Residue replacements in a nanobody designed against antibiotic biosynthesis monooxygenase

The target was antibiotic biosynthesis monooxygenase from Microbacteriaceae, possibly one domain of it: MIVEHALIPVGPGEEADFERAFAAARKLIESSPGFLGLTLSRGVEAPTTHLLIVQWENSRMVGAGFTISPAFRQWSTLLHDSYQQFPVVEHFSFIA

The starting nanobody, numbered sequentially along its chain, was: EVQLVESGGGLVQAGGSLRLSCVASGIDFSRSSLAWYRQPPGNERDWVATIGRRRSDEADSVKGRFTVSRDNAKNTLYLQMNSLEPEDTATYYCWDVYNDIWGQGTLVTVSS

Structure prediction before any mutation:
């Protein structure tokens, strides 16, 4: 299992629009092969920062699957309206 | 009630151009994101283009030939289709991403 982690810097005042766009866009990633689940959290100390955690069966489902798909292109177009900058996306092997 | 109505489809010769329109009602159009999909005969719906508030993107198969745009004053989504090929033959649908509502489609037929 692969854990995908991203801290998303949402523009000030864009939080509600981002969260609405995310709710609409999540079906695109949820329909991807190897998708296991996701959570989106709003920062407590910095409410413009959002934490996205996605669980995948393996790294191939991300790198050779979702990120090269039309679904990802749509995902990016829908959500990036609200970003201050592209988030750093990192992947972790699940241990416990 | 949210409604999306496509128009502008028809029969066109290869190399020709068409402009599709999708008129939206019952939504806050300027704050919405919209997309074009197409369904070739006997096939699944394929993504064509998406437009958000500030960004847009087109599928690689149509990039450079098709351009998505919007006119918020008219609550209208457009698809300009140039250099049409027979492979572009399909029913074209607009989709309101936030409301998950589809139009009924407009048929484009490209003859050789």
């Amino acid at each position: 299992m692969i854990v995908e982690h991203a801290l998303i810097p949402v523009g000030p005042g864009e939080e509600a629009d981002f969260e609405r766009a995310f709710a609409a866009a999540r079906k695109l990633i949820e329909s991807s092969p190897g998708f296991l689940g996701l959570t989106l959290s709003r920062g407590v100390e910095a409410p413009t920062t959002h934490l996205l955690i996605v669980q995948w069966e393996n790294s191939r489902m991300v790198g050779a699957g979702f990120t090269i798909s039309p679904a990802f292109r749509q995902w990016s177009t829908l959500l990036h309206d609200s970003y201050q900058q592209f988030p750093v996306v990192e992947h972790f092997s699940f241990i416990a | 009630e949210v409604q999306l109505v496509e128009s502008g489809g028809g029969l066109v010769q290869a190399g020709g151009s068409l402009r599709l329109s999708c008129v939206a009602s019952g939504i806050d159009f300027s704050r919405s994101s919209l997309a074009w999909y197409r369904q070739p005969p006997g096939n699944e719906r394929d993504w064509v283009a998406t437009i958000g508030r500030r960004r847009s993107d087109e599928a690689d198969s149509v990039k450079g030939r098709f351009t998505v745009s919007r006119d918020n004053a008219k609550n209208t989504l457009y698809l300009q289709m140039n250099s049409l090929e027979p492979e572009d033959t399909a029913t074209y649908y607009c989709w309101d991403v936030y409301n998950d509502i589809w139009g009924q489609g407009t048929l484009v037929t490209v003859s050789s």

Every structure and outcome here was predicted, and none comes from a binding measurement.

1. The first round combined R54Y+Y98P. The binder's Arg54, in CDR2, lay against the target's Asp81 and hydrogen bonded to it, while Tyr98, in CDR3, rested on the target's Ala21. By the model, the variant was far less likely to bind than its parent, the best design so far. It had no reliable placement on the target. Losing a positive charge near an aspartate could have mattered, as could stiffening CDR3 with proline.

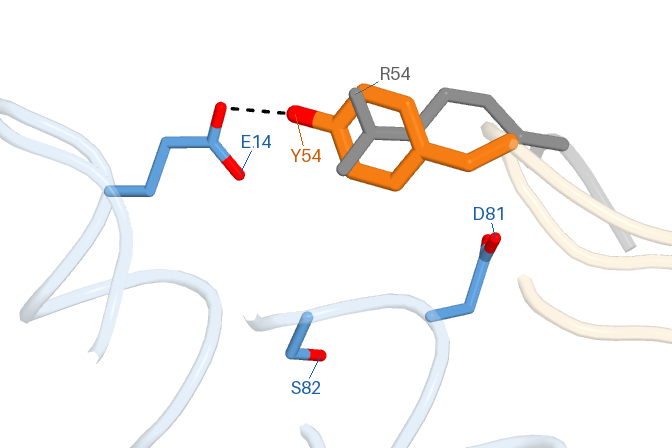
R54Y beside the target's Glu14, Asp81 and Ser82, with the old side chain gray, the new one orange and target residues blue. The close-ups each come from a single predicted structure, whose polar contacts are dashed; a bond that most other predictions lack is treated as absent in the text.

2. Next came L34M+E58Y. Leu34, in CDR1, had no steady contact with the target, and the backbone of Glu58, in CDR2, hydrogen bonded to the target's Arg73. Binding became much less likely in the model, and no dependable pose emerged. Tyrosine could in principle make the same backbone bond, so the cause may have been the lost negative charge or altered packing within the nanobody.

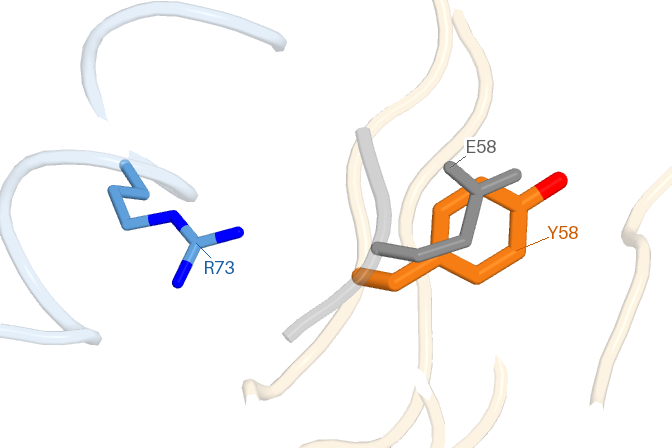
E58Y with the target's Arg73.

3. R55G removed a CDR2 side chain that leaned on the target's His80. The model rated the design about as likely to bind as the parent, which stayed in place. Gly55 only grazed the target's Thr77 and Asp81, so the arginine's packing had apparently contributed little.

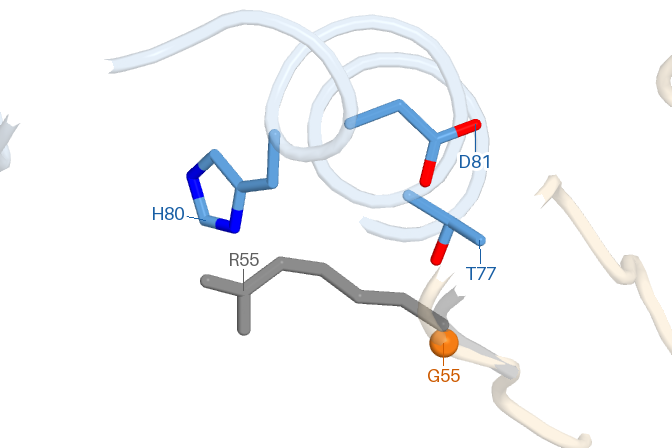
R55G with the target's Thr77, His80 and Asp81.

4. In R53K+E58D+Y98L, the binder's Arg53 had been salt bridged to the target's Glu14, while packing and making a backbone hydrogen bond at Asp81. Glu58 had bonded to Arg73, and Tyr98 had touched Ala21. This design was far less likely to bind, by the model, and could not be positioned with confidence. All charges were preserved, so reach or shape may have mattered, though no single replacement could be blamed.

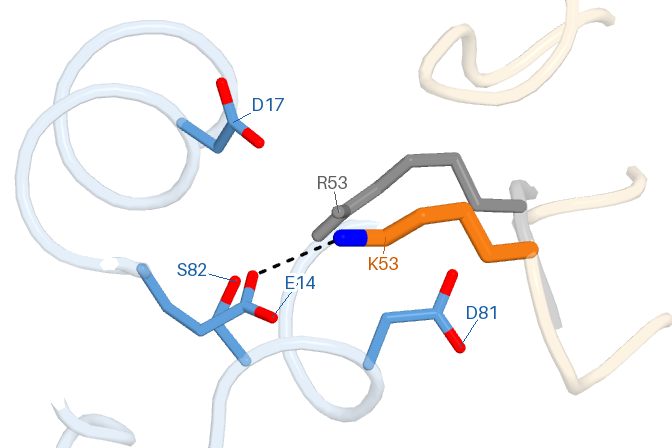
R53K with the target's Glu14, Asp17, Asp81 and Ser82.

5. R54L changed, on its own, the arginine that lay against the target's Asp81. The predicted likelihood of binding fell sharply, and the model found no convincing complex. Leucine branches close to the backbone and offers no polar group, which perhaps suited this acidic patch poorly.

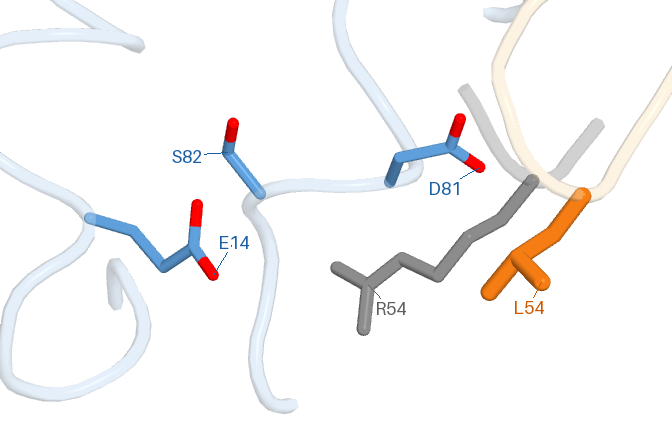
R54L with the target's Glu14, Asp81 and Ser82.

6. D57E lengthened a CDR2 aspartate that packed and formed a salt bridge with the target's Arg73. The model judged the variant much less likely to bind and gave it no trustworthy pose. Since the charge was unchanged, the extra methylene probably disturbed the geometry of the ion pair or the loop.

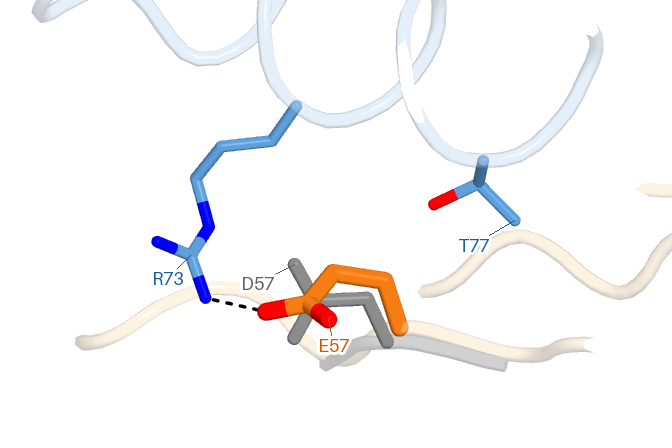
D57E with the target's Arg73 and Thr77.

7. This round tested R55P+S56T+Y98R. The binder's Arg55 rested on the target's His80, Ser56 brushed Thr77, and Tyr98 met Ala21. By the model, binding was far less likely, with no settled arrangement of the two proteins. Proline might have distorted CDR2, and an arginine near the target's Arg20 might have been repelled, but these effects could not be separated.

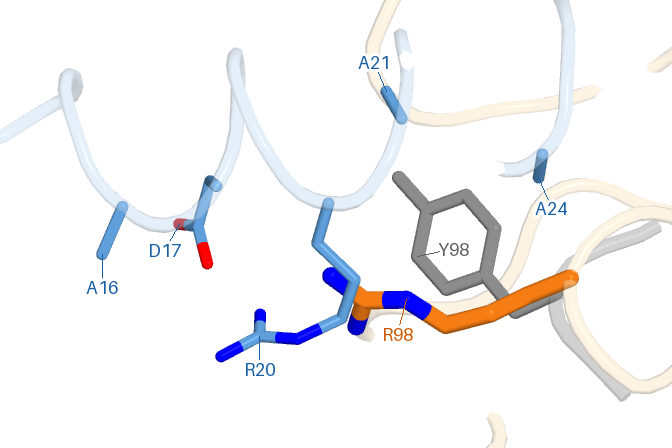
Y98R, with the variant laid onto the parent's pose, beside the target's Ala16, Asp17, Arg20, Ala21 and Ala24.

8. R55N put a short amide in place of the arginine on the target's His80. The design was more likely to bind, by the model, and became the parent. Asn55 hydrogen bonded to Asp81 through both backbone and side chain, and the binder's Tyr98 gained contact with Ala24. Given that glycine had made little difference here, the benefit probably came from the new bonds rather than from removing arginine.

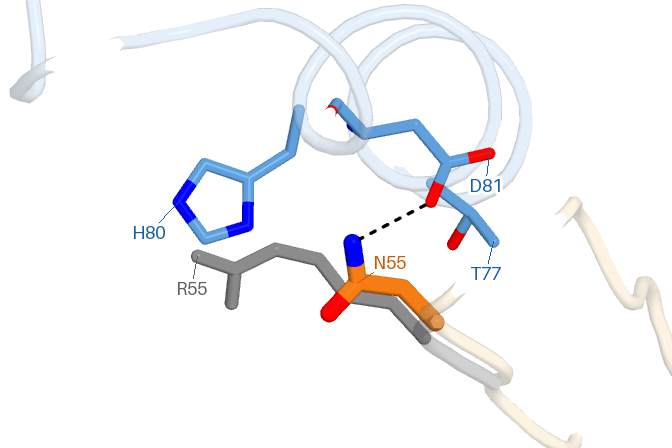
R55N with the target's Thr77, His80 and Asp81.

9. D57P+Y98F replaced the aspartate paired with the target's Arg73 and the tyrosine now spread across Arg20, Ala21 and Ala24. The model put its chance of binding far below the parent's and could not place it reliably. Proline removes the charge and restricts the backbone, making it a plausible cause, although phenylalanine was never tested alone.

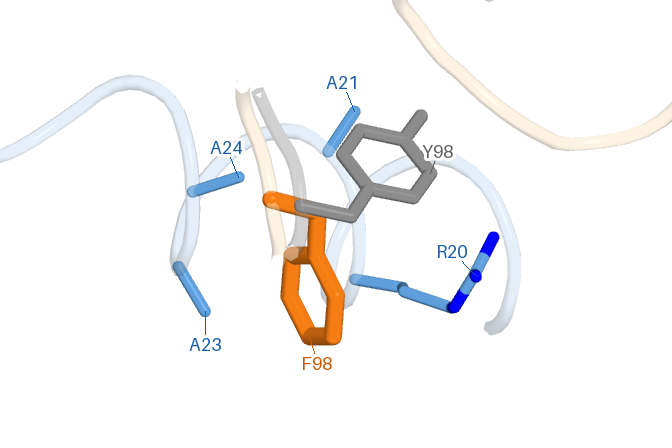
Y98F, with the variant laid onto the parent's pose, beside the target's Arg20, Ala21, Ala23 and Ala24.

10. R31M altered a CDR1 arginine that formed a salt bridge with the target's Asp17 and a backbone hydrogen bond to Arg20. The result was much less likely to bind, according to the model. Met31 kept the backbone bond but lost the salt bridge, while the binder's Arg54 gained packing on Asp81. In this parent, the ion pair may have helped hold CDR1 in place.

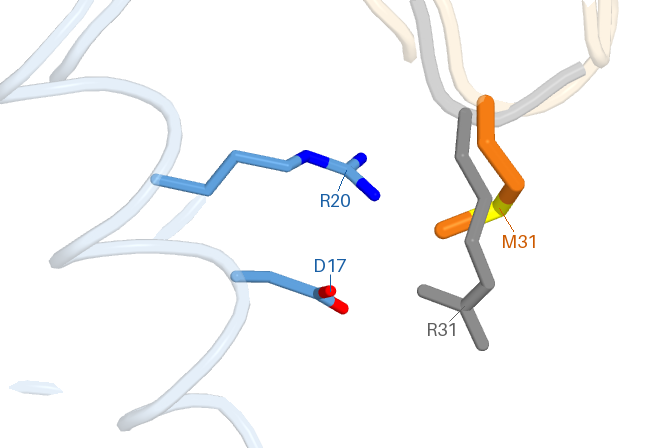
R31M with the target's Asp17 and Arg20.

11. Y98Q exchanged the ring lying over the target's Arg20, Ala21 and Ala24 for an amide. The modelled likelihood of binding hardly moved, and the parent was kept. Gln98 packed only on Ala24. Elsewhere, the binder's Thr50 gained packing and a hydrogen bond with Gln74, and Ser33 met Leu78 as Val97 left it. Either the ring was dispensable or these shifts compensated for it.

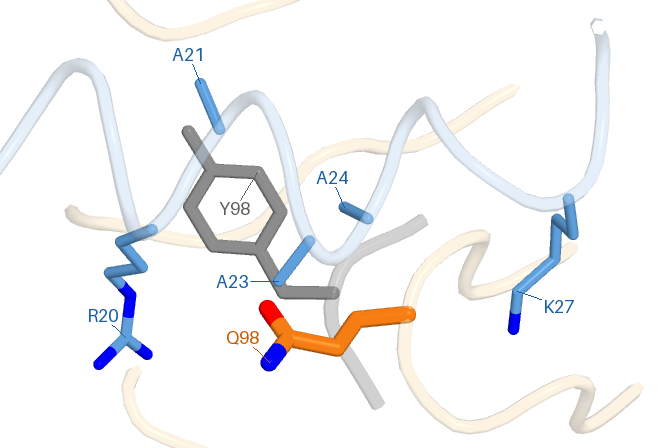
Y98Q with the target's Arg20, Ala21, Ala23, Ala24 and Lys27.

12. R54F replaced an arginine that, in this parent, formed a salt bridge with the target's Glu14 and hydrogen bonds with Asp81. The model found the variant more likely to bind, and it was carried forward. Phe54 gave up the salt bridge but kept its backbone bond to Asp81 and packed against that residue. Positive charge was therefore not essential. A flat ring may have fitted better than leucine, though leucine was tested before Asn55 was present.

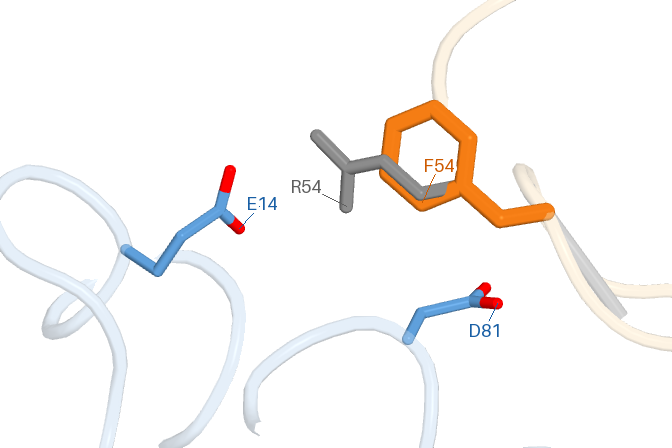
R54F with the target's Glu14 and Asp81.

13. F54K+V97I changed that phenylalanine on the target's Asp81, along with a CDR3 valine touching Leu78. Binding again became more likely, by the model, making this the new parent. Lys54 retained the packing and restored both the Glu14 salt bridge and a bond to the backbone of Asp81. Ile97 stayed on Leu78 and added a backbone hydrogen bond to Lys27. Nearby packing also shifted, with the binder's Arg31, Ser33 and Tyr37 gaining contacts and Thr50 and Asn55 losing some. Charge pairing and a larger hydrophobic side chain may each have helped.

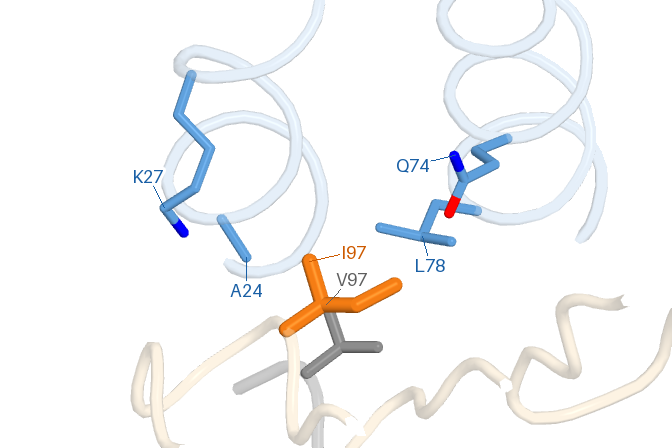
V97I with the target's Ala24, Lys27, Gln74 and Leu78.

14. R31D+D57T followed. The binder's Arg31 now packed against the target's Arg20 and bonded to it through the backbone, despite their like charges, while Asp57 still paired with Arg73. The model ranked the variant less likely to bind. Asp31 scarcely reached Arg20, and Thr57 traded the salt bridge for a hydrogen bond to Arg73 and packing on Thr77. Either loss could have contributed, and packing also rearranged elsewhere.

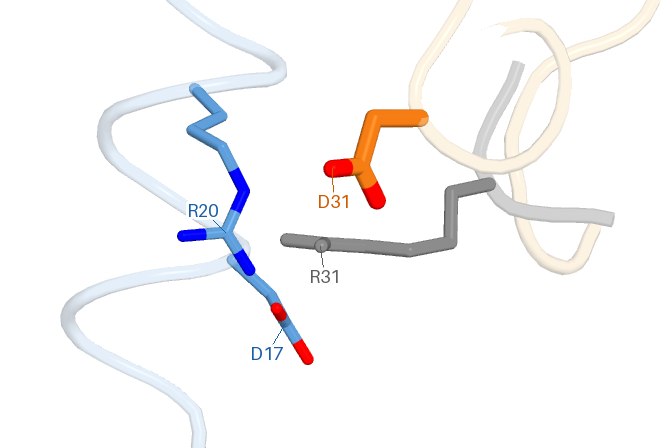
R31D with the target's Asp17 and Arg20.

15. N99E added a negative charge at a CDR3 position with no lasting target contact. By the model, the design was about as likely to bind as before, and it was not adopted. Glu99 also stayed clear of the target, which probably explained the indifference.

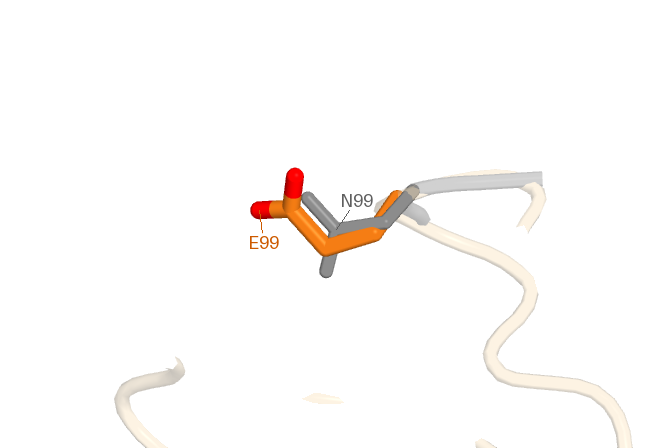
N99E, with no target residue close enough to be drawn.

16. Y98M put a flexible, nonpolar chain in place of the ring on the target's Arg20, Ala21 and Ala24. The predicted chance of binding was essentially unchanged, so tyrosine remained. Met98 packed on Ala23 and Ala24, with small contact gains and losses elsewhere. As with glutamine, this alanine-rich surface seemed not to require an aromatic partner.

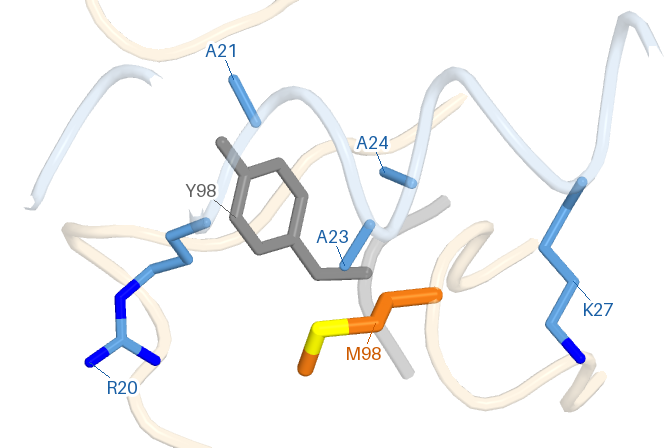
Y98M with the target's Arg20, Ala21, Ala23, Ala24 and Lys27.

17. S33G+L34F+N99E involved a CDR1 serine that packed on the target's Leu78 and two residues with no steady target contact. This combination was more likely to bind, by the model, and took over as parent. Gly33 only skimmed Leu78, while Phe34 and Glu99 remained off the interface, so the contacts did not explain the gain. Because N99E alone had been neutral, the CDR1 pair seemed the likelier source, perhaps by reshaping the loop.

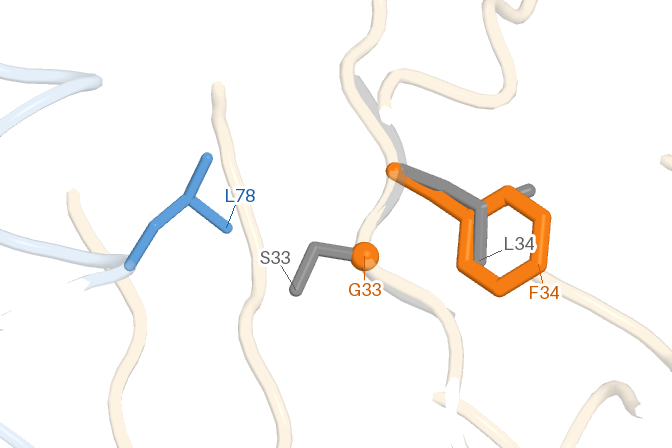
S33G+L34F with the target's Leu78.

18. R31Y+K54Y replaced the arginine against the target's Arg20 and the lysine engaging Glu14 and Asp81. The model saw little difference in the likelihood of binding, and the parent stood. Tyr31 packed on Arg20, and Tyr54 kept the packing and backbone bond at Asp81 without a salt bridge. Rings were apparently tolerated at both sites in this setting, although opposing effects could have cancelled.

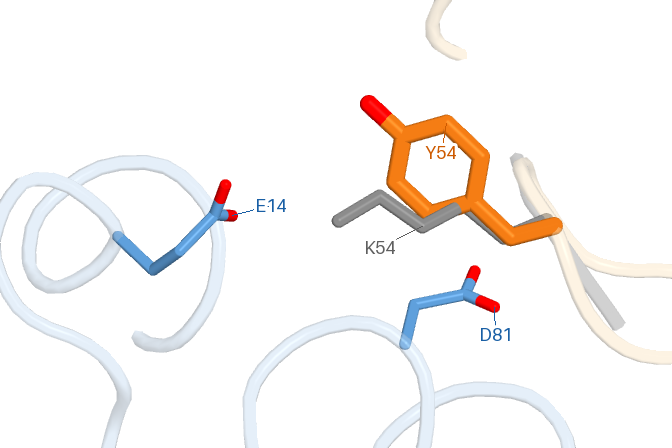
K54Y with the target's Glu14 and Asp81.

19. S56R+I97V changed a serine that lightly touched the target's Thr77 and the isoleucine contacting Lys27 and Leu78. The variant was less likely to bind, by the model. Arg56 still only brushed Thr77, Val97 kept both contacts, and the binder's Arg31 regained its salt bridge with Asp17. These contacts did not account for the decline.

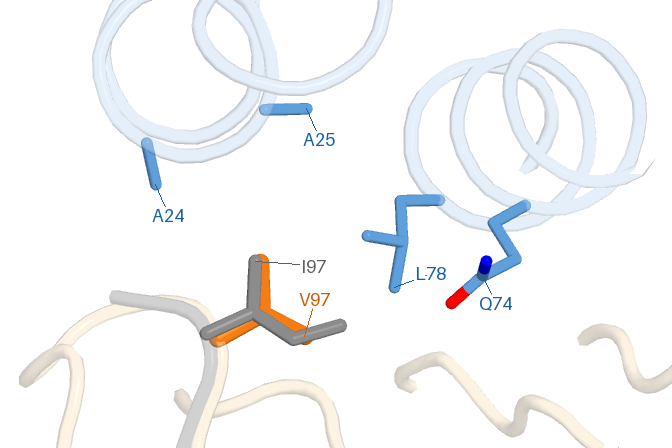
I97V with the target's Ala24, Ala25, Gln74 and Leu78.

The best design came from round 17 and carried S33G+L34F+R54K+R55N+V97I+N99E relative to the start. By the model it was far more likely to bind than the starting nanobody, and its interface was confidently predicted.

Its sequence was: EVQLVESGGGLVQAGGSLRLSCVASGIDFSRSGFAWYRQPPGNERDWVATIGRKNSDEADSVKGRFTVSRDNAKNTLYLQMNSLEPEDTATYYCWDIYEDIWGQGTLVTVSS

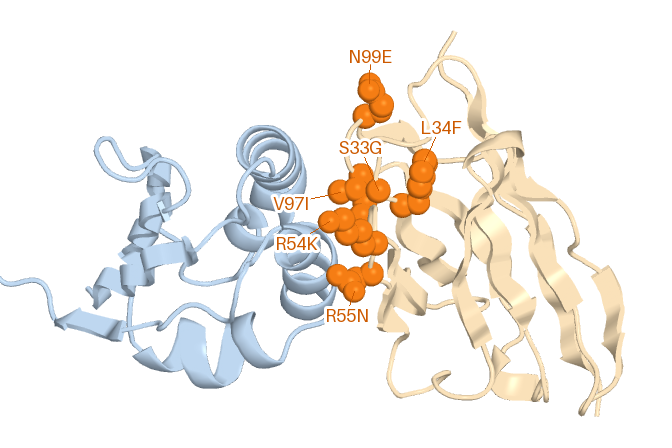
The whole final complex, with the target pale blue, the binder pale orange and side chains that differ from the start as orange spheres.

The predictions favored a binder whose CDR2 engaged two oppositely charged regions of the target's helical surface. At the acidic one, the binder's Arg53 paired with Glu14 and Asp17, and the backbone of residues 53 to 55 bonded to Asp81. Position 54 did well with lysine or phenylalanine, and position 55 with a hydrogen-bonding asparagine. At the basic one, the target's Arg73 was held by Asp57, Asp60 and the backbone of Glu58, with the short aspartate preferred at 57.

Around these, the binder's Tyr37, Trp47 and Thr50 covered the target's Pro70, Gln74, Thr77 and Leu78, and Trp95 lay on Lys27 and Leu28, although none of these binder residues was varied. The favored design also had hydrophobic Ile97 on Leu78, a large side chain at 31 against Arg20, and glycine and phenylalanine together at 33 and 34. Position 98 accepted tyrosine, glutamine or methionine, and 99 either asparagine or glutamate. The predictions argued against methionine at 31, leucine at 54 and glutamate at 57 in the parents tested. Loop prolines and changes at 53, 56 or 58 also fared poorly, but only ever in combinations, so their individual costs remained unknown.